# Mutational study of an antibody Fv against a DUF424 domain-containing protein

The starting design is an antibody Fv, modelled with both its heavy and light chains resting on a DUF424 domain-containing protein from unclassified Candidatus Micrarchaeota. All structures and outcomes described here are model predictions, not experimental results.

Target sequence: MRLPCFKYPLFLLLVVFAKVHERPRPDGSVARVVAICDAGLLGRVLREGDVVVDLSAYRSFYEGERVTAAEVKALLDEESNVNAVGEKAVAALGKFADASCVRRVQGVPMVQVYRV

Starting design: VH: QVQLVQSGAEVKKPGASVKVSCKASGYTFTSFAISWVRQAPGQGIEWMGWIDPSSGKTNYAQKVQGRVTMTTDRSTSTAYMDLRSLRSDDTAVYYCARDPGFFPYGGPPGPSMDVWGQGTTVTVSS VL: DVVMTQSPLSLPVTLGQPASISCRSSQSLLFADVFNNLNWFQQRPGQSPRRLIYKASNRASGVPDRFSGSGSGTDFTLKISRVEAEDVGFYYCMQDDFRPLTFGGGTKVEIK

The two are predicted to dock like this:
């Protein structure tokens, strides 16, 4: 699957990064993980209790293409695993994310949809 | 401090079932999944599956699929593993372990099994 | 299933000397081109396992700095820079990249 061919001007659209990670499964099929993060969160370390969300150490996992919410939805299919951090990243998931699976760390929402 | 405390040892006959409990304390129970593993005498460690207390979602290893049920009780912060139709080769020490089944660190699939229970010996003999 | 192969199976060591344990996976554990989903556990006699290393090279909280992990893809190593008496026991690698989660067969470390 390819990202949309056109780009929006940055100042009009966006503060969301999306990065697609693909890897072979043991059965020969391909697993996809779509990593999505609000651009303003990259480089931060979020802590709450024993939970640590280190967006500095994991910058390269999230820092892909700058995209709109519509482009995020175009990247997702029913077989995709999703790792989304931030208000805009989670909002871009729409119905793809179950609201009961949204976690907050220092007020920042995050969702992980992990399919096998 | 984070702690998982398991129920006591069990002796069972073939064909019976066993239900092992794992009480969590020192952290938000619904923020982490619970994995169950077992270790037969003189053997390595075998993963049995996990449960996410927040959603009730489970995933079981194929070898025990159909014989195992994992549940939680949020009000007591306790996870349960029920293994049915016991055989002599189910004799093992059973462990629960805390598992960030969600990725609470905001990164890739998180490191599994950071805190372990003390183990529950289940002996299946005729 | 991903097969995890450890060597050696038995490792007699001298106090104060280094020790090294190898773990090989039947498939690459490199996730997202960045993270190796490989863990090391220690099981002292009569105790439950304790995580030493996660993501191939990160020490878990409270683990002494004499323990280190390295490797990528399919080949991984746990090193103990100076073995102490309390390091006796079994060591297991485990992959948490694929389901089912699978462990190596274990390495018994003992003082000779």
């Amino acid at each position: 699957m390819r990202l949309p061919c056109f780009k929006y001007p940055l100042f009009l659209l966006l503060v969301v990064f999306a990065k697609v990670h693909e890897r072979p499964r043991p059965d020969g099929s391909v697993a996809r993980v779509v990593a999505i993060c609000d651009a303003g969160l990259l480089g931060r370390v979020l802590r709450e209790g024993d939970v640590v969300v280190d967006l500095s150490a994991y910058r390269s996992f999230y820092e892909g293409e700058r995209v709109t919410a519509a482009e995020v939805k175009a990247l997702l299919d029913e077989e995709s695993n999703v790792n989304a951090v931030g208000e805009k990243a989670v909002a871009a998931l729409g119905k793809f994310a179950d609201a009961s699976c949204v976690r907050r760390v220092q007020g920042v929402p995050m969702v992980q949809v992990y399919r096998v | 401090q984070v702690q998982l405390v398991q129920s006591g040892a069990e002796v069972k006959k073939p064909g019976a079932s066993v239900k092992v409990s794992c009480k969590a304390s020192g952290y938000t129970f619904t923020s982490f999944a619970i994995s169950w593993v077992r270790q037969a005498p003189g053997q390595g460690i075998e993963w049995m599956g996990w449960i996410d207390p927040s959603s009730g979602k489970t995933n079981y290893a194929q070898k025990v699929q159909g014989r195992v049920t994992m549940t939680t009780d949020r009000s007591t912060s306790t996870a349960y593993m029920d293994l049915r139709s016991l055989r002599s080769d189910d004799t093992a020490v059973y462990y629960c372990a805390r598992d960030p089944g969600f990725f609470p660190y905001g990164g890739p699939p998180g490191p599994s099994m950071d805190v372990w229970g003390q183990g529950t010996t289940v002996t299946v003999s005729s | 299933d991903v097969v995890m192969t450890q060597s050696p199976l038995s490792l007699p060591v001298t106090l104060g000397q280094p020790a090294s344990i190898s773990c090989r996976s039947s498939q690459s554990l490199l996730f997202a081109d960045v993270f190796n989903n490989l863990n090391w556990f220690q099981q002292r006699p009569g105790q439950s396992p304790r995580r030493l290393i996660y993501k191939a090279s990160n020490r878990a909280s409270g683990v002494p700095d004499r323990f280190s992990g390295s490797g990528s893809g399919t080949d991984f190593t746990l090193k103990i820079s100076r073995v102490e008496a309390e390091d006796v026991g079994f060591y297991y690698c485990m992959q948490d990249d694929f389901r089912p989660l699978t462990f190596g067969g274990g390495t018994k470390v003992e003082i000779k």

Residues are numbered sequentially along each chain. Heavy Thr30 and Ser54 hydrogen bond to target Arg103, while CDR-H3 lays heavy Phe102, Phe103, Pro104 and Pro108 across a surface including target Val51, Tyr58, Phe61 and Gln112. Light Asp97 forms a salt bridge with target Arg23, against which light Phe31 and Phe98 also lie. Light Val2 and Gln27 meet target Pro26, and light Arg99 meets target Val116.

## Round 1: heavy T30R / light N37V

Against the target, the heavy T30R / light N37V form is predicted to perform worse than the starting design, which remains the running best. Heavy Thr30, in CDR-H1, hydrogen bonds through its backbone to target Arg103, whereas light Asn37, in CDR-L1, has no persistent target contact. The variant cannot be placed reliably, so its contacts offer no explanation.

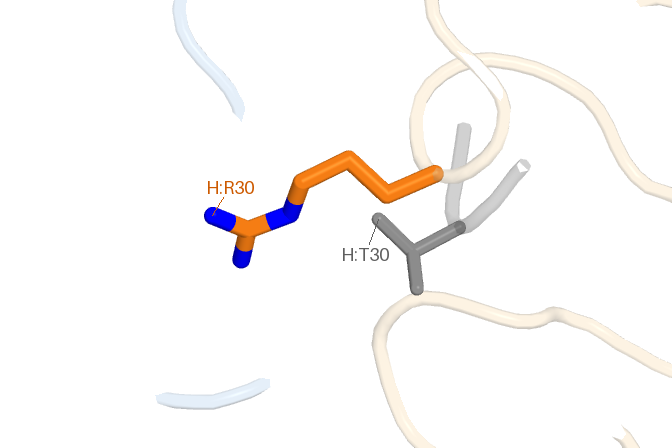
Heavy T30R, with the old side chain gray and the new one orange; target residues, blue in close-ups, are too distant to appear here. Throughout, dashed lines are the polar contacts of just the one model drawn; only those that persist from model to model count as bonds in the text.

## Round 2: heavy S54Y/G106W

As for heavy S54Y/G106W, the binder ends up binding better in the model, and both mutations are carried forward. In CDR-H2, Ser54 offers a hydrogen bond to target Arg103; Tyr54 instead lies against target Cys101, Val102 and Arg103 and hydrogen bonds to the Val102 backbone. In CDR-H3, Gly106 has no steady partner, while Trp106 reaches target Arg103, Met110 and Val111.

The binder shifts, and heavy Pro108 leaves target Phe61. The added rings plausibly bury enough surface to outweigh that loss, although their contributions cannot be separated.

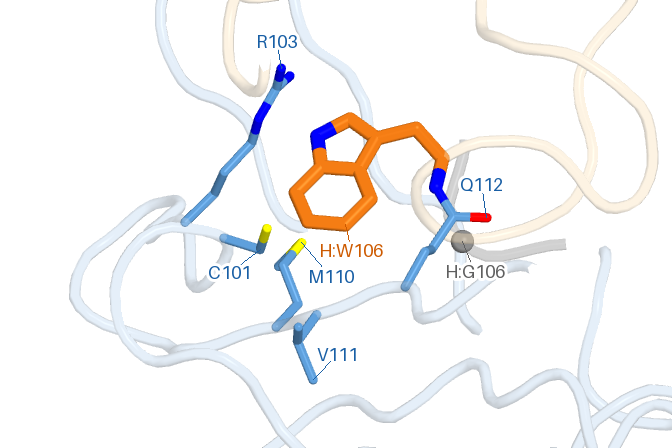
Heavy G106W near target Arg103, Met110 and Val111, with the old binder superposed on the new pose.

## Round 3: heavy W106I/G107H

When binding is assessed for heavy W106I/G107H, the variant is predicted to bind about as strongly as the running best, and it is not kept. Ile106 gives up the tryptophan's packing and only grazes target Gln112, while His107, like the glycine before it, finds no lasting partner. Heavy Phe103 gains contact with target Gln112, which may compensate. At this stage the tryptophan appears replaceable.

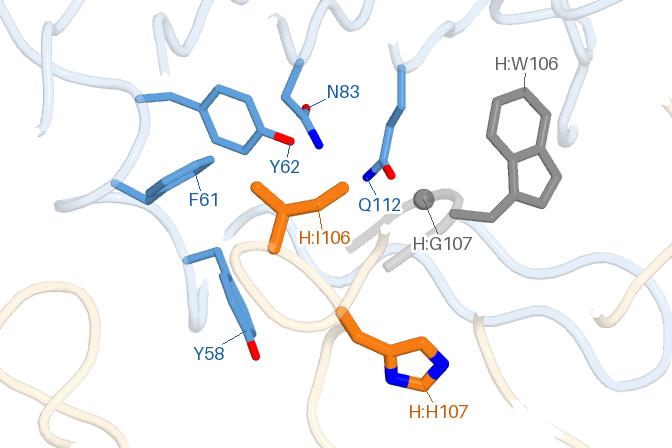
Heavy W106I/G107H near target Tyr58, Phe61 and Gln112, with the old binder superposed on the new pose.

## Round 4: heavy P108M / light D97E

With heavy P108M / light D97E in place, predicted binding is weaker than for the running best, and the pair is dropped. Heavy Pro108 only brushes target Tyr58, but light Asp97, in CDR-L3, holds the salt bridge to target Arg23. No dependable pose emerges for the variant. Glutamate's extra length might disturb the bridge, or losing proline might loosen CDR-H3.

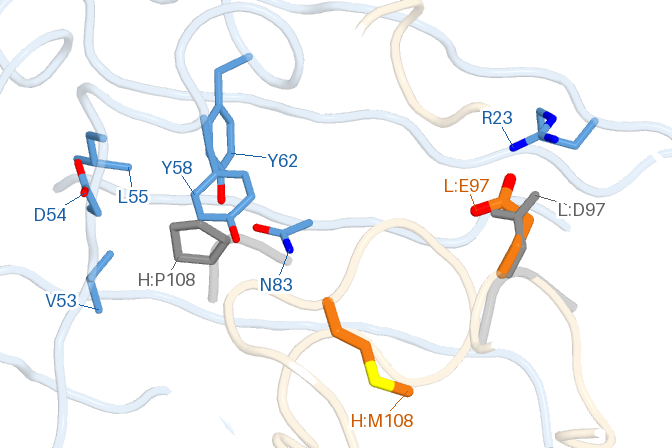
Heavy P108M / light D97E, superposed on the earlier pose, near target Arg23, Val53 and Tyr58.

## Round 5: heavy S31W / light F98I

Against the target, the heavy S31W / light F98I form is predicted to perform far better than the running best, which it replaces. Heavy Ser31, in CDR-H1, scarcely reaches target Val51 and Arg103; Trp31 packs against both and against target Val105 and Met110. Light Ile98, in CDR-L3, exchanges the phenylalanine's packing on target Arg23 for glancing contacts in that region.

The pose shifts: heavy Thr28 gains a hydrogen bond to target Asp50 and contact with target Val51, heavy Phe102 meets target Asn83, and light Phe35 leaves target Tyr58. An indole covering a largely hydrophobic patch is a plausible explanation, but neither mutation is tested alone.

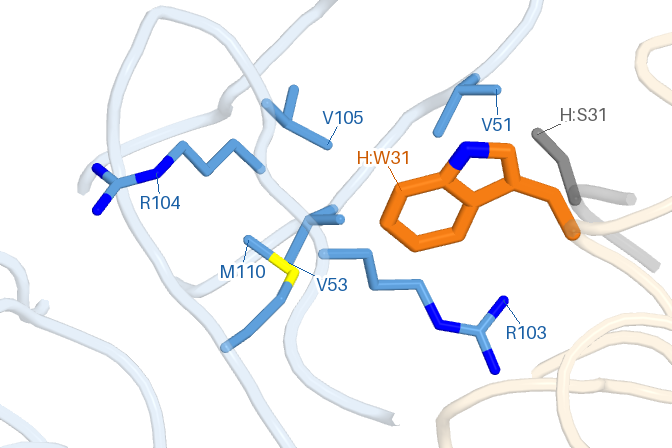
Heavy S31W among target Val51, Arg103, Val105 and Met110.

## Round 6: light Q27D/R99H

As for light Q27D/R99H, the binder ends up with far worse predicted binding, and the running best stands. Gln27, in CDR-L1, hydrogen bonds to the backbone of target Pro24; Asp27, whose side chain cannot donate such a bond, rests on target Pro26. In CDR-L3, His99 retains little of the arginine's contact with target Val116.

Light Val2 loses target Pro26 and heavy Thr28 loses target Val51, although light Phe35 regains target Tyr58. The penalty may therefore be spread over both chains.

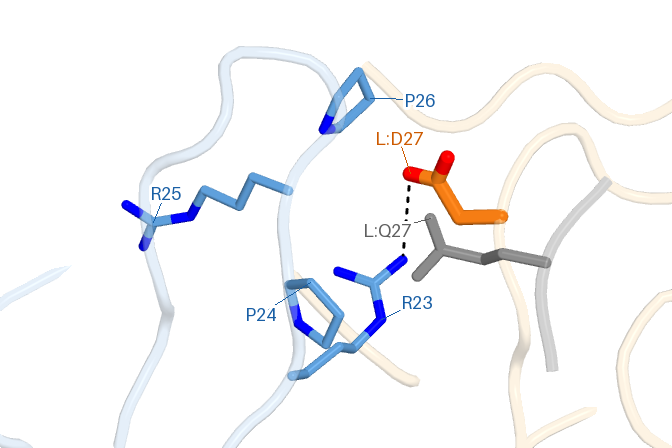
Light Q27D beside target Arg23, Pro24, Arg25 and Pro26.

## Round 7: heavy Y27I

Assessed for binding, the heavy Y27I variant is computed to be about as strong as the running best, and it is not adopted. Either side chain at this CDR-H1 position only skims target Asp50. Heavy Phe32 gains packing on that aspartate and heavy Arg98 forms a salt bridge with it, without evident benefit.

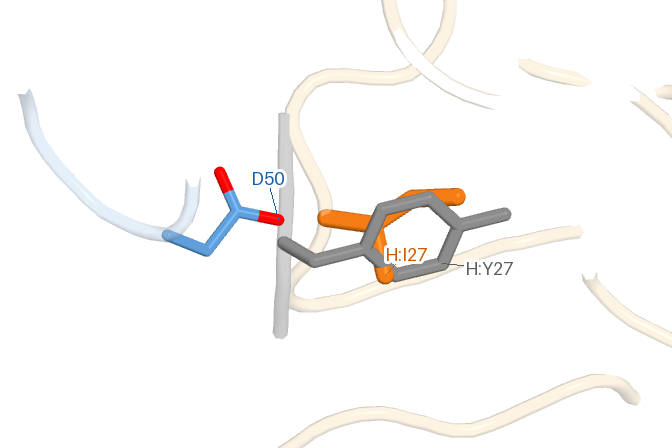
Heavy Y27I beside target Asp50.

## Round 8: heavy K57F / light F31S

With heavy K57F / light F31S in place, modelled binding is stronger than for the running best, and both mutations are retained. Heavy Lys57, in CDR-H2, hardly reaches target Tyr114, whereas Phe57 packs against it. Light Ser31, in CDR-L1, keeps contact with target Arg23 but surrenders the phenylalanine's contacts with target His21 and Phe61.

Heavy Pro108 trades target Phe61 for Ala57, heavy Asp52 loses a salt bridge to target Arg103, and heavy Tyr54 loses packing on target Val102. The new aromatic pairing may outweigh these losses, or the smaller serine may free useful space.

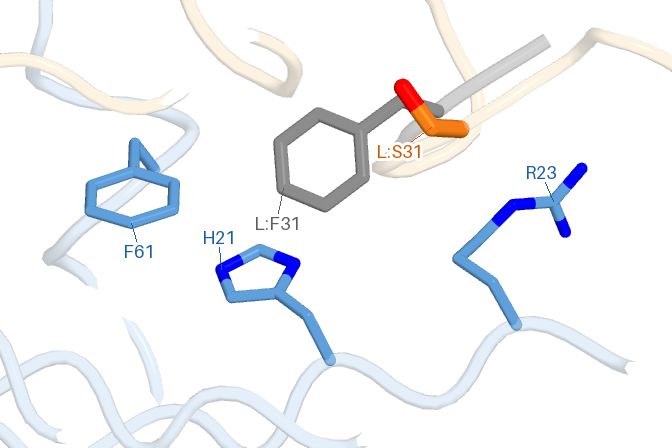
Light F31S near target His21, Arg23 and Phe61.

## Round 9: heavy G26K/G101F

Against the target, the heavy G26K/G101F form is expected to perform far worse than the running best, and it is discarded. Position 26, in CDR-H1, stays at the fringe of target Asp50. In CDR-H3, the backbone of Gly101 hydrogen bonds to target Tyr114; Phe101 instead bonds to and lies against target Gln112.

Heavy Phe102 loses its backbone hydrogen bond to target Asn83 and its contact with target Val111, and heavy Phe103 leaves target Val53. Despite gains at target Tyr58 and Phe61, this suggests that bulk at heavy position 101 unseats the loop.

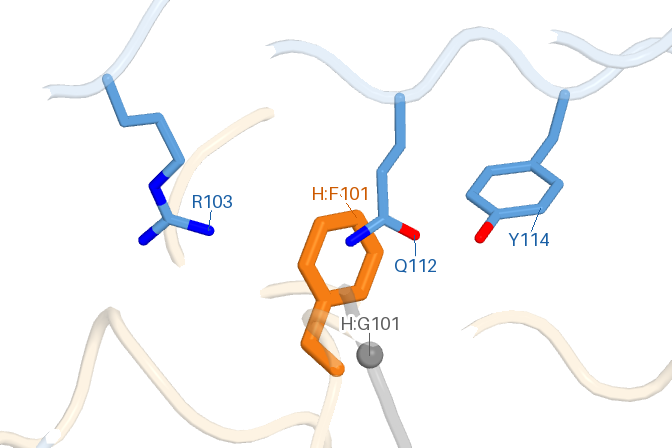
Heavy G101F near target Arg103, Gln112 and Tyr114.

## Round 10: heavy P104F

As for heavy P104F, the binder ends up with better predicted binding and becomes the running best. Pro104, in CDR-H3, by now rests on target Phe61. Phe104 keeps that contact and adds target Val33. Here the gain belongs to a single mutation, probably because the larger ring spans both hydrophobic residues.

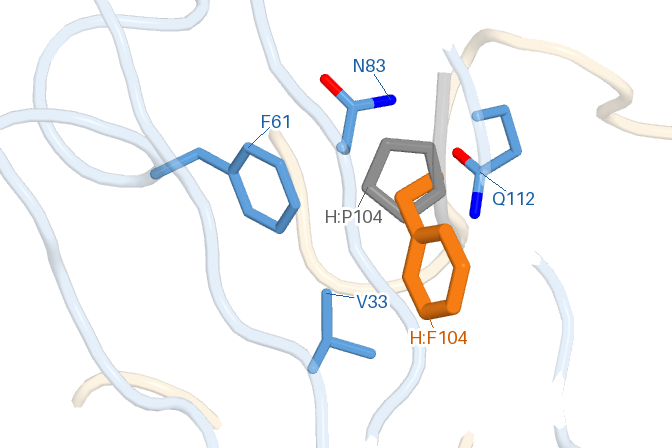
Heavy P104F with target Val33, Phe61, Asn83 and Gln112.

## Round 11: heavy G110D

When heavy G110D is assessed, the variant is predicted to bind about as strongly as the running best, so glycine stays. Both residues at this CDR-H3 position merely graze target Tyr58, suggesting a peripheral site where the charge finds no partner.

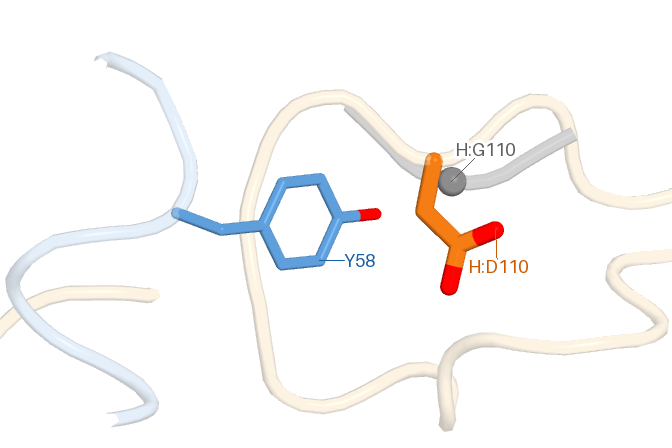
Heavy G110D beside target Tyr58.

## Round 12: heavy Y105F / light I98F

With heavy Y105F / light I98F in place, computed binding is far weaker than for the running best, and neither mutation is kept. Heavy Tyr105, in CDR-H3, has no stable target contact, and Phe105 only brushes target Tyr114. Light Ile98 has by now settled against target Arg23 and Arg25, whereas the restored phenylalanine just reaches target Pro24.

Heavy Gly101 and Phe102 lose their backbone hydrogen bonds to target Tyr114 and Asn83, respectively, and heavy Phe102 bonds to target Gln112 instead. As in round 9, CDR-H3 appears to be displaced, though either mutation could be responsible.

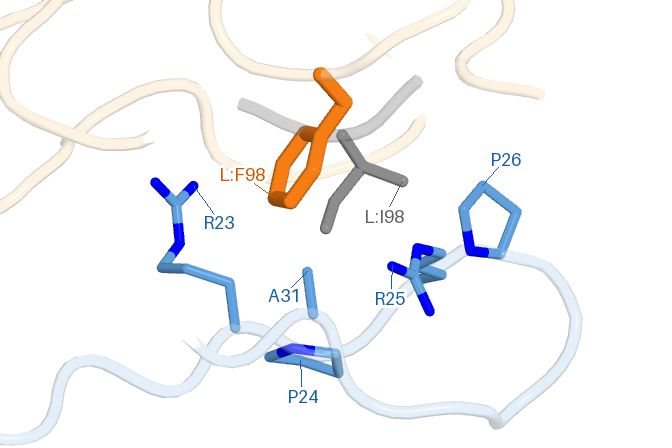
Light I98F near target Arg23, Pro24 and Arg25.

## Round 13: heavy Y105F/P108N

Against the target, the heavy Y105F/P108N form performs far worse than the running best in the model, and it is set aside. Pro108 sits against target Ala57 and Tyr58, while Asn108 holds no steady contact; Phe105 gains only a faint touch on target Asn83. Heavy Pro109 takes over target Tyr58, but heavy Trp31 loses target Met110 and heavy Asp52 loses its hydrogen bond and packing with target Tyr114.

Both variants containing Y105F fare badly, so the hydroxyl may help shape the loop, but its effect is never isolated.

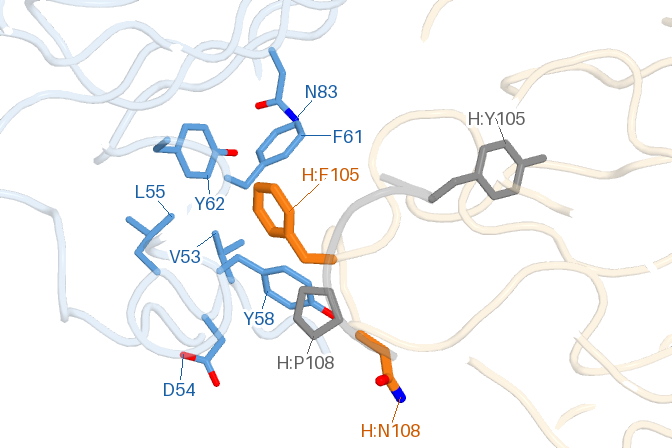
Heavy Y105F/P108N near target Tyr58, Phe61 and Asn83, with the old binder superposed on the new pose.

## Round 14: heavy W106G / light D97L

As for heavy W106G / light D97L, the binder is predicted to end up binding far worse, leaving the running best unchanged. Heavy Trp106 now occupies a different site from that of round 2, against target His21, Arg23, Ala31 and Val33, while light Asp97 still pairs with target Arg23. The variant has no reliable placement. Removing both the ring and the negative charge probably strips much of the support around that arginine.

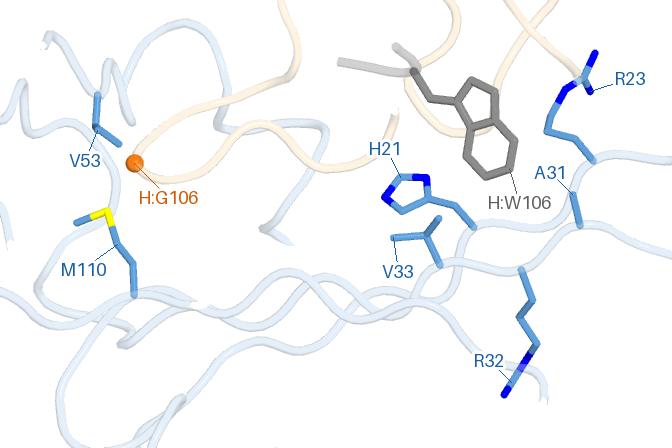
Heavy W106G, superposed on the earlier pose, near target His21, Arg23, Ala31 and Val33.

## Round 15: heavy F102D / light R99K

Assessed for binding, heavy F102D / light R99K is predicted to bind far less strongly than the running best, and it is rejected. Heavy Phe102, in CDR-H3, nestles among target Asn83, Val85, Met110, Val111 and Gln112, whereas light Arg99 now only skims target Val116. The variant's pose is uncertain. Placing a carboxylate in a largely nonpolar site seems the likelier cause, although the conservative lysine substitution may contribute.

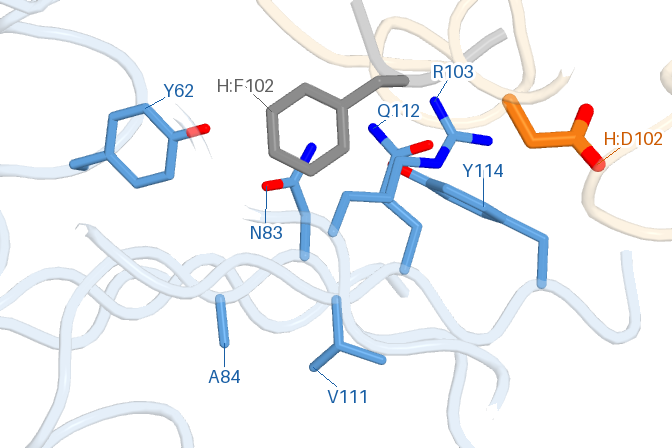
Heavy F102D near target Asn83, Val111 and Gln112.

## The resulting design and what the predictions favor

The overall best is the round 10 design, carrying heavy S31W/S54Y/K57F/P104F/G106W and light F31S/F98I. It is predicted to bind far better than the starting design, with a confidently modelled interface.

Final design: VH: QVQLVQSGAEVKKPGASVKVSCKASGYTFTWFAISWVRQAPGQGIEWMGWIDPYSGFTNYAQKVQGRVTMTTDRSTSTAYMDLRSLRSDDTAVYYCARDPGFFFYWGPPGPSMDVWGQGTTVTVSS VL: DVVMTQSPLSLPVTLGQPASISCRSSQSLLSADVFNNLNWFQQRPGQSPRRLIYKASNRASGVPDRFSGSGSGTDFTLKISRVEAEDVGFYYCMQDDIRPLTFGGGTKVEIK

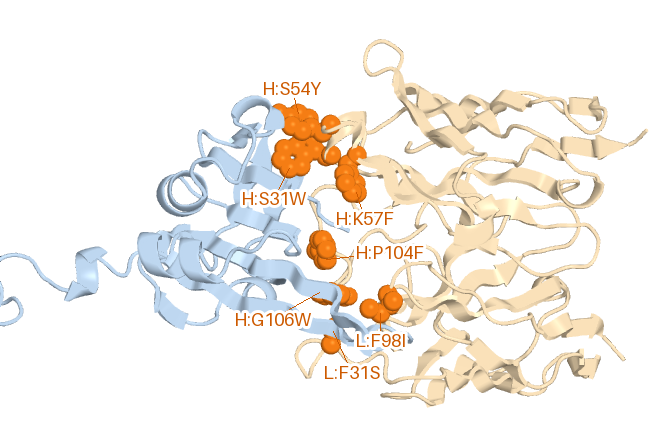
The whole final complex, with the target pale blue, the binder pale orange and the side chains that differ from the start as orange spheres.

The predictions favor aromatic heavy-chain residues spread over the target's strands and adjoining surface. Heavy Trp31 covers target Val51, Val53, Val105 and Met110, heavy Tyr54 lies on target Cys101 and Arg103, and heavy Phe57 meets target Tyr114. In CDR-H3, Phe102 fills the site around target Val85 and Val111, Phe104 spans target Val33 and Phe61, and Trp106 lies beside target Arg23. Of the retained mutations, only heavy P104F has an individually established predicted benefit.

On the light chain, they favor surrounding target Arg23 with acidic Asp97, small Ser31 and aliphatic Ile98, and keeping Gln27 as a hydrogen-bond donor to the target backbone.

They also favor preserving heavy Gly101, Tyr105 and Pro108, which may position CDR-H3 for its backbone hydrogen bonds to target Asn83 and Tyr114. On the evidence of paired mutations, the changes to avoid are bulk at heavy 101, negative charge at heavy 102 and replacement of light Asp97. Mutations at the rim, such as heavy Y27I and G110D, bring no predicted gain.